Side-chain swaps in a nanobody against a Nocardioides NTF2 family protein

The target was a nuclear transport factor 2 family protein from Nocardioides: MEDHRSDIAALESLRWGALLDGDTAALEQLMHDDLAYTHSNGLVDTRTEFLTRLTSGQLRYADIETSDQSIRIHADTTVVTGHAVLTTGSTESRLITPIRYTAVWARTSDGWRHVAWHSSPATV

The starting nanobody, numbered sequentially like the target rather than by an antibody scheme: QVQLVESGGGLVQPGGRLRLSCAASGFTSSNYVMQWYRQSPGTERELVAAIYSANGRTDYGDSVKGRFTISRDNAKTTVYLEMNSLKPEDTATYYCSADQKAGKYWGRGTQVTVSS

Computed backbone of the complex, before any changes:
């Protein structure tokens, strides 16, 4: 019997670290090929579109602070909610965006994969 | 390819303290998660503590909060578990684990016995 909660916590940490590092190879391994990634401005990316924004430099994460993480397992689906403060952009021009987020992980034959992301701007 | 070696287990009296070490090698990325788990015979393996490389955040199991502290030495790629105020129910085999990318790796374990 496995404790999937701790597995998901580890995967979430690896995903945040890969965003900070711009490690698109690691992100591709973590992401389901059916991923829908909804940014806080409402733009929706596929996995390929999201990874392309990172490789092209259109999207760059300079810092990520997370809090209030909650992991809820429902059979082969796990829902993660939380708060994050994202710092994006170049060293010359930074944008700080607090968000509330929902991340969804799906269990596949090859392990858990990040299948959906949705965030909204947070006031604080 | 990732290798984990635990040490520091042993026999200790209730109220005592121990420090476990986990020496890690073979990482291909600075983005990793290190965890301590424990298991007693006839029970499920349970998370004790975790440390995340991305932000240095730590998590603890409810039964050890306030008594155990996880820390790391980045220069030596070593993770520690400081165990204070030990109780008989802390008796278990303690395992170090690491996650890197989609891979999960385990050490062989070290025994901690708290006996009155």
């Amino acid at each position: 019997m496995e404790d999937h909660r701790s597995d998901i916590a580890a995967l979430e940490s690896l995903r945040w670290g890969a965003l900070l590092d711009g490690d698109t190879a690691a992100l591709e391994q973590l992401m389901h090929d059916d991923l829908a990634y909804t940014h806080s401005n409402g733009l929706v990316d596929t996995r390929t579109e999201f990874l392309t924004r990172l490789t092209s430099g259109q999207l760059r994460y300079a810092d990520i602070e997370t809090s209030d993480q909650s992991i809820r397992i429902h059979a082969d689906t796990t829902v993660v909610t939380g708060h994050a403060v994202l710092t994006t952009g170049s060293t010359e021009s930074r944008l700080i965006t607090p968000i509330r987020y929902t991340a969804v992980w799906a269990r596949t034959s090859d392990g858990w994969r990040h299948v959906a992301w949705h965030s909204s701007p947070a006031t604080v | 390819q990732v290798q984990l070696v635990e040490s520091g287990g042993g026999l200790v009296q209730p109220g005592g303290r121990l420090r476990l070490s986990c020496a890690a090698s073979g990482f291909t990325s600075s983005n990793y998660v290190m965890q301590w788990y424990r298991q007693s015979p006839g029970t499920e393996r349970e998370l004790v503590a975790a440390i995340y490389s991305a932000n240095g955040r730590t998590d603890y199991g409810d039964s050890v909060k306030g008594r155990f502290t996880i820390s790391r030495d980045n220069a030596k790629t070593t993770v520690y578990l400081e165990m204070n105020s030990l109780k008989p129910e802390d008796t278990a085999t303690y395992y170090c684990s690491a996650d890197q990318k989609a891979g999960k790796y385990w050490g062989r374990g070290t025994q901690v016995t708290v006996s009155s």

All structures and binding effects described here are computed predictions, and none should be taken as an experimental result.

1. With Y52E, in the nanobody's CDR2, the modelled interface deteriorated sharply. Tyr52 had rested against Ser13, on a helix of the target, but the glutamate variant could not be placed on the target with any confidence. The swap traded a broad aromatic ring for a flexible, charged side chain. Glutamate is costly to shield from water, and a serine offers no opposite charge in return, which may explain the result. The starting design remained the parent sequence.

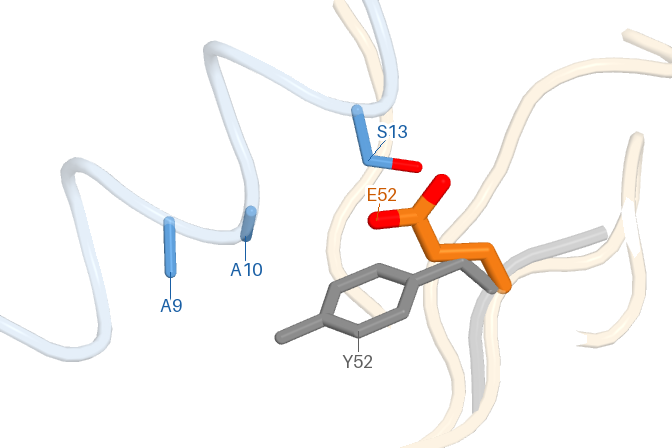
Y52E laid onto the earlier design's pose near target Ala9, Ala10 and Ser13, with the old side chain in gray, the new one in orange and target residues in blue. Dashes in these pictures mark polar contacts in a single prediction; some don't hold up in repeat predictions, and the text doesn't count them.

2. N31L, in CDR1, made the modelled interface deteriorate severely. The binder's Asn31 had formed a hydrogen bond to the backbone of target Leu14 while lying against Leu14 and Gly17. With leucine there, no reliable binding arrangement emerged. Leucine is close to asparagine in size and shape, but its side chain cannot form hydrogen bonds, so the polar amide seems to have mattered more than simply filling the space.

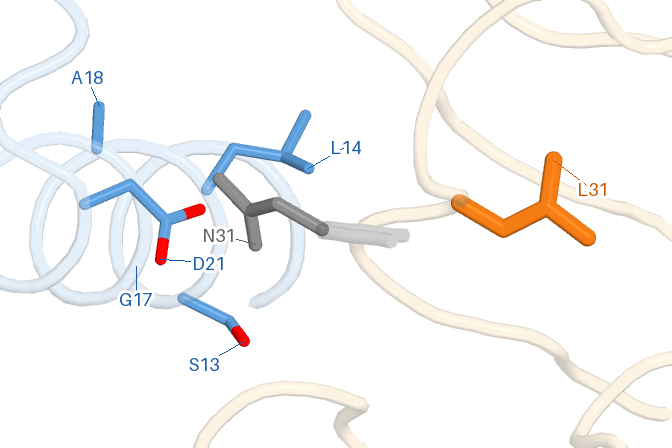
N31L superimposed on the earlier design's pose, with target Leu14, Gly17 and their neighbours.

3. N31F also brought a steep deterioration in the modelled interface. The position of the nanobody on the target became uncertain, leaving no dependable new contacts to examine. A phenyl ring might in principle lie over the flat patch that the target's Gly17 leaves on its helix, but it cannot replace the hydrogen bond to the Leu14 backbone. Extra hydrophobic surface was apparently no compensation, and Asn31 stayed.

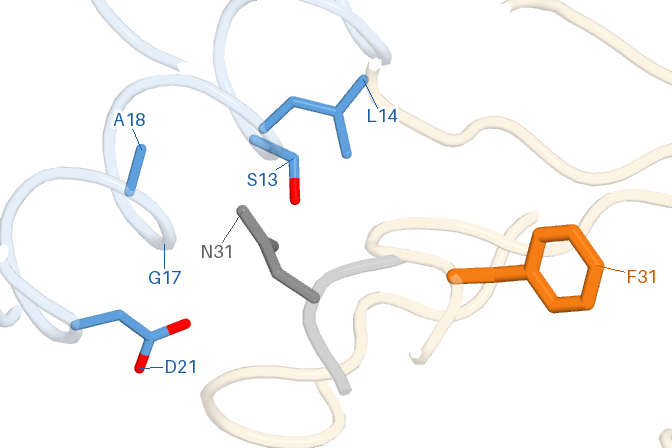
N31F set onto the earlier design's pose, beside Ser13, Leu14, Gly17, Ala18 and Asp21 of the target.

4. The modelled interface deteriorated badly with V33I, another CDR1 swap. Val33 had sat against the target's Ala10 and Leu14, which lie one helical turn apart, whereas the isoleucine variant had no trustworthy placement. Isoleucine keeps valine's hydrophobic, branched character and adds just one carbon. One plausible reading is that the space was already filled, although no contact in the variant could confirm crowding. Valine was retained.

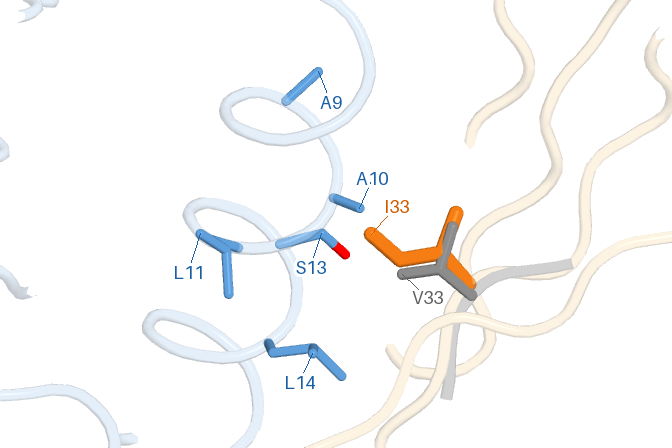
V33I overlaid on the earlier design's pose, with the target stretch from Ala9 to Leu14.

5. When N31S was tried, the modelled interface deteriorated heavily. The prediction did not settle on a convincing complex to replace the one in which Asn31 met target Leu14 and Gly17. Serine is small and can form hydrogen bonds, so neither excess bulk nor lack of polarity accounts for this case. Its hydroxyl lies closer to the main chain than an asparagine amide does, suggesting that the bond to the target's backbone also required a particular reach.

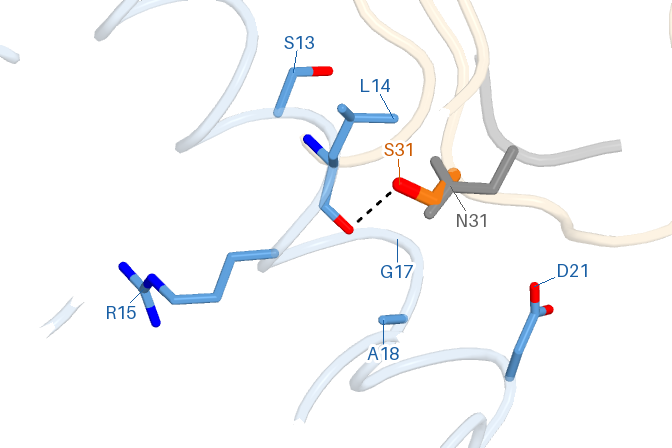
N31S shown with target residues including Ser13, Leu14, Gly17 and Asp21.

6. D99E, in CDR3, caused the modelled interface to deteriorate. Asp99 had touched the target's Ala10, and with glutamate the docking of the two proteins was in doubt. The swap kept the negative charge and extended it by one methylene. Neither Ala10 nor the nearby Leu11 and Leu14 has a side chain that can pair with a carboxylate, so the longer acid may have carried its charge further into an unsuitable setting. The parent sequence was still the starting design.

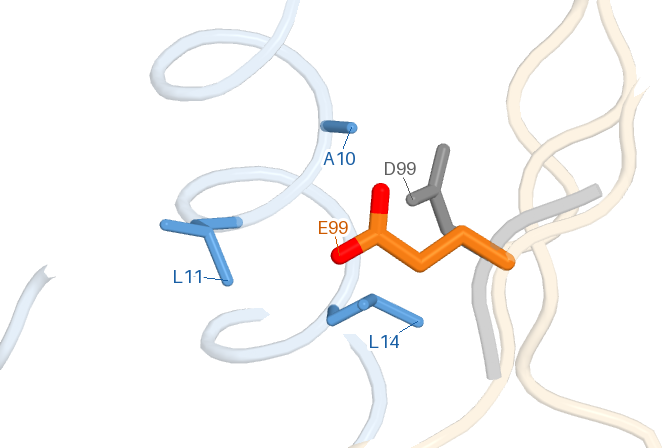
D99E next to Ala10, Leu11 and Leu14 of the target.

7. With A54M, in CDR2, the modelled interface improved. The small Ala54 had only grazed target Ser13, Gly17 and Leu20. Methionine reached Trp16, Gly17 and Leu20 on the helix, along with Ile64 on a strand, and elsewhere the binder's Ala102 came into contact with target Gln29. A long, flexible, nonpolar side chain probably suited this site because it could cover hydrophobic surface that alanine left open. This variant became the parent sequence.

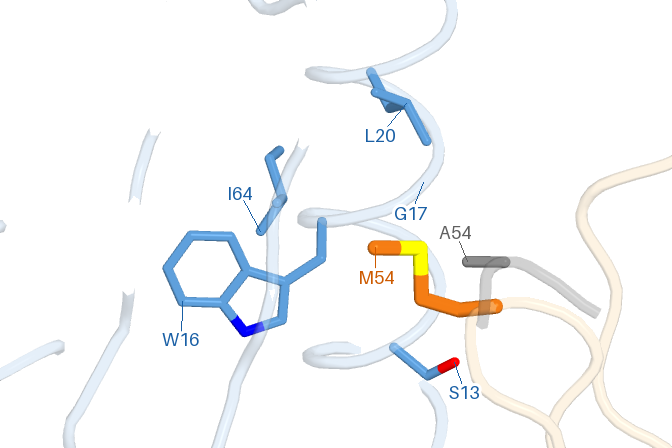
A54M among target Ser13, Trp16, Gly17, Leu20 and Ile64.

8. The modelled interface improved on making K101R in CDR3. Lys101 had leaned on the target's Ala26, while arginine formed a salt bridge with Asp23 in a target loop. Both side chains are positive, but arginine is a little longer, and its flat guanidinium group is well shaped to meet a carboxylate. That pairing likely outweighed the losses elsewhere, where the binder's Asp99 gave up its contact with Ala10 and its Lys104 lost a salt bridge to Asp7. Arg101 was carried forward alongside Met54.

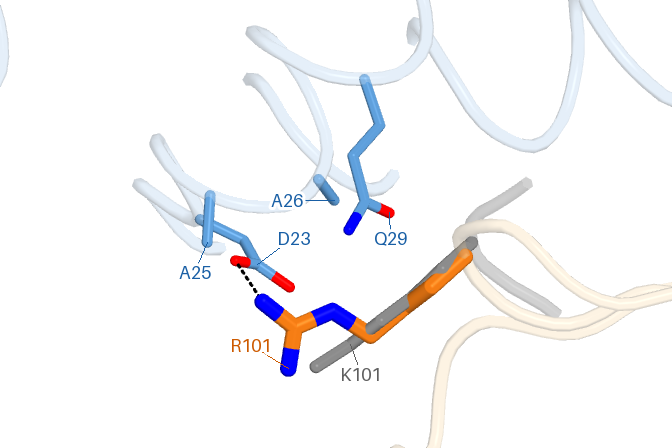
K101R with the target's Asp23, Ala25, Ala26 and Gln29.

9. M54F improved the modelled interface. In the current parent sequence, the binder's Met54 mainly touched target Trp16 and Ile64. Phenylalanine kept those partners and also engaged Gly17, Leu20 and Thr66, spanning the helix and the neighbouring strand. A rigid ring offers a wider face than methionine and has less freedom to lose on binding, and the missing side chain at Gly17 presumably let it approach closely. Phe54 replaced methionine in the parent sequence.

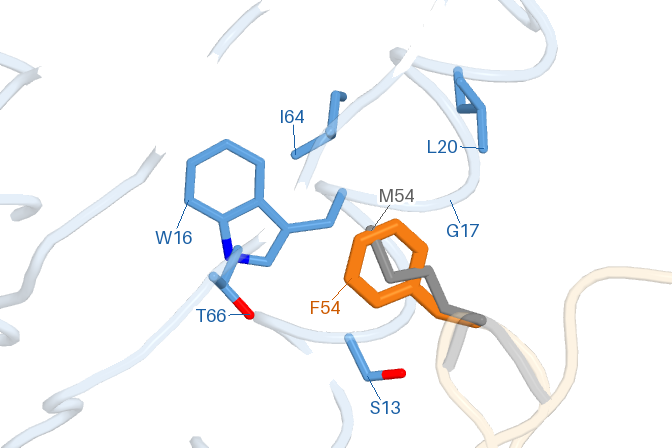
M54F surrounded by target residues including Trp16, Gly17, Leu20, Ile64 and Thr66.

10. After R57Y, in CDR2, the modelled interface deteriorated sharply. Arg57 had only brushed target Gln69, and tyrosine made similarly faint contact with Thr66. The binder's Arg101 also lost touch with target Ala26. These small changes do not explain so large a drop. Arginine might have supported the shape of its loop or supplied useful positive charge against an acidic target, but both ideas are conjecture. The swap was discarded.

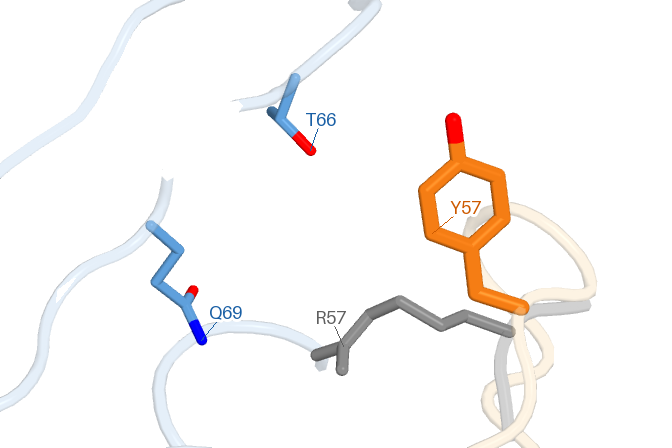
R57Y near Thr66 and Gln69 of the target.

11. N31R led the modelled interface to deteriorate. Arginine stayed against target Gly17 and reached Asp21 to form a salt bridge, but it lost both the contact with Leu14 and the hydrogen bond to that residue's backbone. Other contacts appeared: the binder's Gln35 bonded to the backbone of target Ser6, Phe54 met Ser13, and Asp99 returned to Ala10. A longer roster of interactions did not make a better design. The short, well-placed bond from Asn31 was seemingly worth more than these gains, so asparagine was kept.

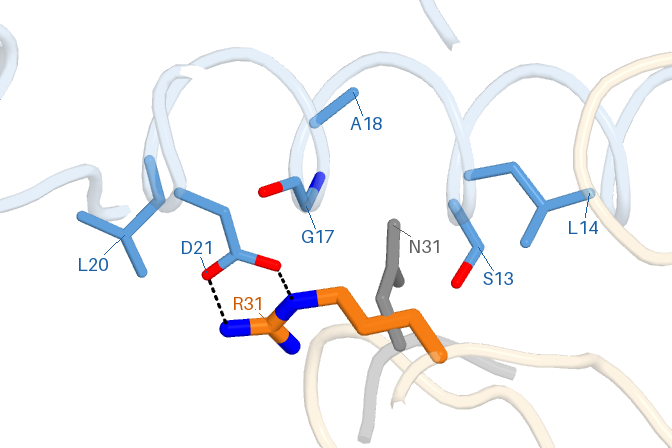
N31R alongside target residues including Leu14, Gly17, Leu20 and Asp21.

12. The modelled interface deteriorated greatly with F54V. Of the target residues that the ring had covered, valine held only Trp16, giving up Gly17, Leu20, Ile64 and Thr66. The binder's Ser53 gained hydrogen bonds to target Ser13 through its backbone and side chain, and Asp99 touched Ala10, but these did not make up the difference. Taken with alanine and methionine, the result suggests that position 54 needed enough size to bridge helix and strand as well as nonpolar character. Phe54 stayed in the parent sequence.

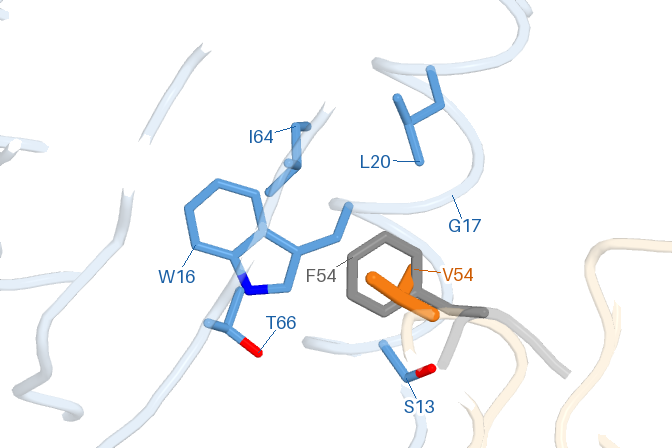
F54V with Ser13, Trp16, Gly17, Leu20, Ile64 and Thr66 of the target.

13. With D99W, the modelled interface improved. The binder's Asp99 had been making only glancing contact with target Ala10 and Leu14, whereas tryptophan lay along the helix against Asp7, Ala10, Leu11 and Leu14. The swap removed a negative charge from a largely nonpolar patch and covered that patch with a broad indole ring. Since the longer acid, glutamate, had fared worse than aspartate, the benefit probably came from hydrophobic surface rather than length alone. Trp99 joined Phe54 and Arg101 in the parent sequence.

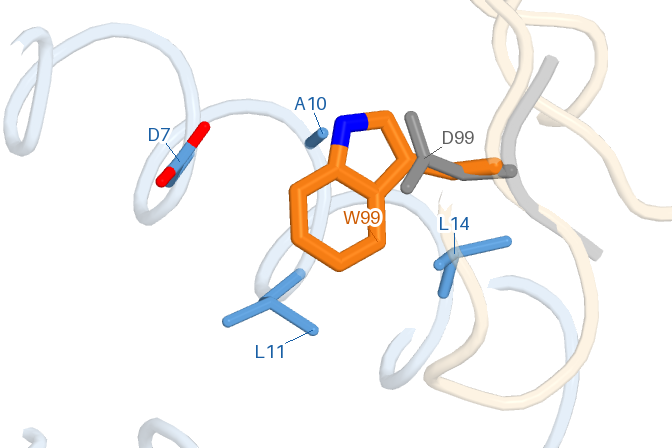
D99W beside target Asp7, Ala10, Leu11 and Leu14.

14. Y52T made the modelled interface deteriorate. In this parent sequence, the binder's Tyr52 lay across both Ala9 and Ser13 of the target, and the shorter threonine kept only Ser13. Threonine preserves a hydroxyl group but cannot span a turn of helix as an aromatic ring can. Glutamate had also lacked that ring, so the simplest inference from both swaps is that its broad surface was what the position needed. Tyrosine was left in place.

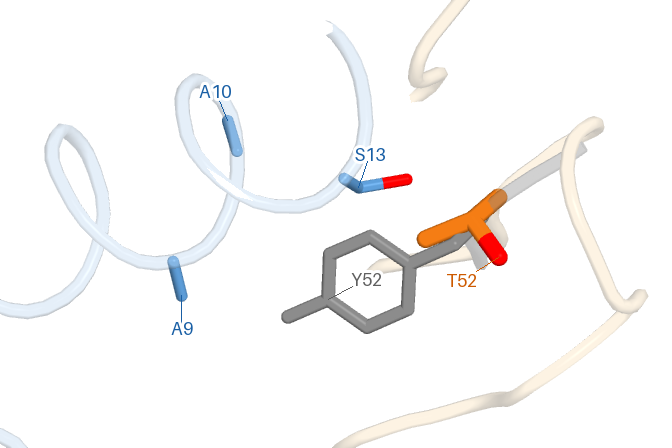
Y52T shown against the target's Ala9, Ala10 and Ser13.

15. The modelled interface deteriorated under N31V. Valine kept no consistent contact with the target, and the hydrogen bond to the Leu14 backbone disappeared. The binder's neighbouring Tyr32 instead settled against target Leu14, Gly17 and Ala18, while Tyr52 lost Ala9 and Arg101 lost its salt bridge to Asp23. Changes spread over all three CDRs suggest that the nanobody had shifted. This fits the idea that Asn31 helped to fix its position, a job that none of the replacements appeared to do as well. The swap was not adopted.

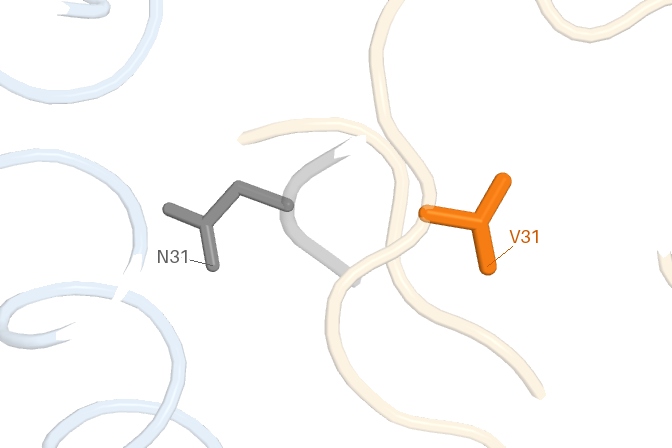
N31V with the old binder laid onto the new pose, where no target residue is close enough to be drawn.

16. A102L, in CDR3, left the modelled interface essentially unchanged. Ala102 had touched target Gln29, and leucine kept that contact while extending to Leu30. Two leucines are chemically well matched, but the added contact brought no clear predicted benefit, perhaps because it lay toward the edge of the interface. The parent sequence kept its alanine.

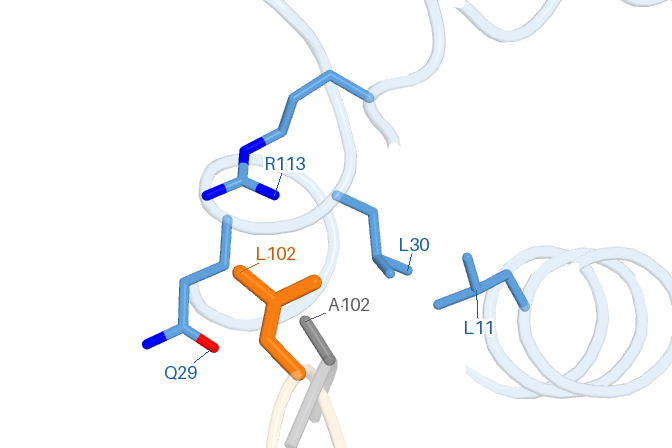
A102L near Leu11, Gln29, Leu30 and Arg113 of the target.

The best design overall carried A54F+D99W+K101R. Its modelled interface was confidently placed and had improved greatly over the start, and it included the salt bridge from binder Lys104 to target Asp7 that had lapsed along the way.

Its sequence was: QVQLVESGGGLVQPGGRLRLSCAASGFTSSNYVMQWYRQSPGTERELVAAIYSFNGRTDYGDSVKGRFTISRDNAKTTVYLEMNSLKPEDTATYYCSAWQRAGKYWGRGTQVTVSS

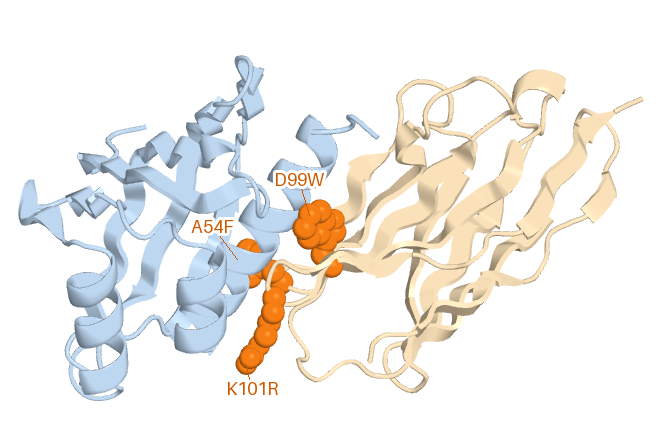
The whole final complex, with the target in pale blue, the binder in pale orange and the side chains that differ from the start as orange spheres.

For this target, the predictions favor a binder that follows the helical surface from Ser6 to Leu20 and covers its nonpolar patches with aromatic rings. That means phenylalanine at binder position 54, reaching from target Trp16, Gly17 and Leu20 across to Ile64 and Thr66, tryptophan at 99 over Ala10, Leu11 and Leu14, and tyrosine at 52 over Ala9 and Ser13. They also favor a close fit in CDR1, with Asn31 bonded to the target's Leu14 backbone and the compact Val33 against Ala10 and Leu14. Arginine at 101 supplies a charged partner for target Asp23. The binder's Lys104, paired with Asp7, and its framework residues Tyr37 and Leu47, both meeting Ser6, complete the interface, although none of these was varied.

The predictions weigh against replacing Asn31, enlarging Val33, putting small side chains at 52 or 54, and placing acids at 52 or 99. They also favor keeping Arg57 over tyrosine despite its slight contact, and offer no advantage for leucine over alanine at 102.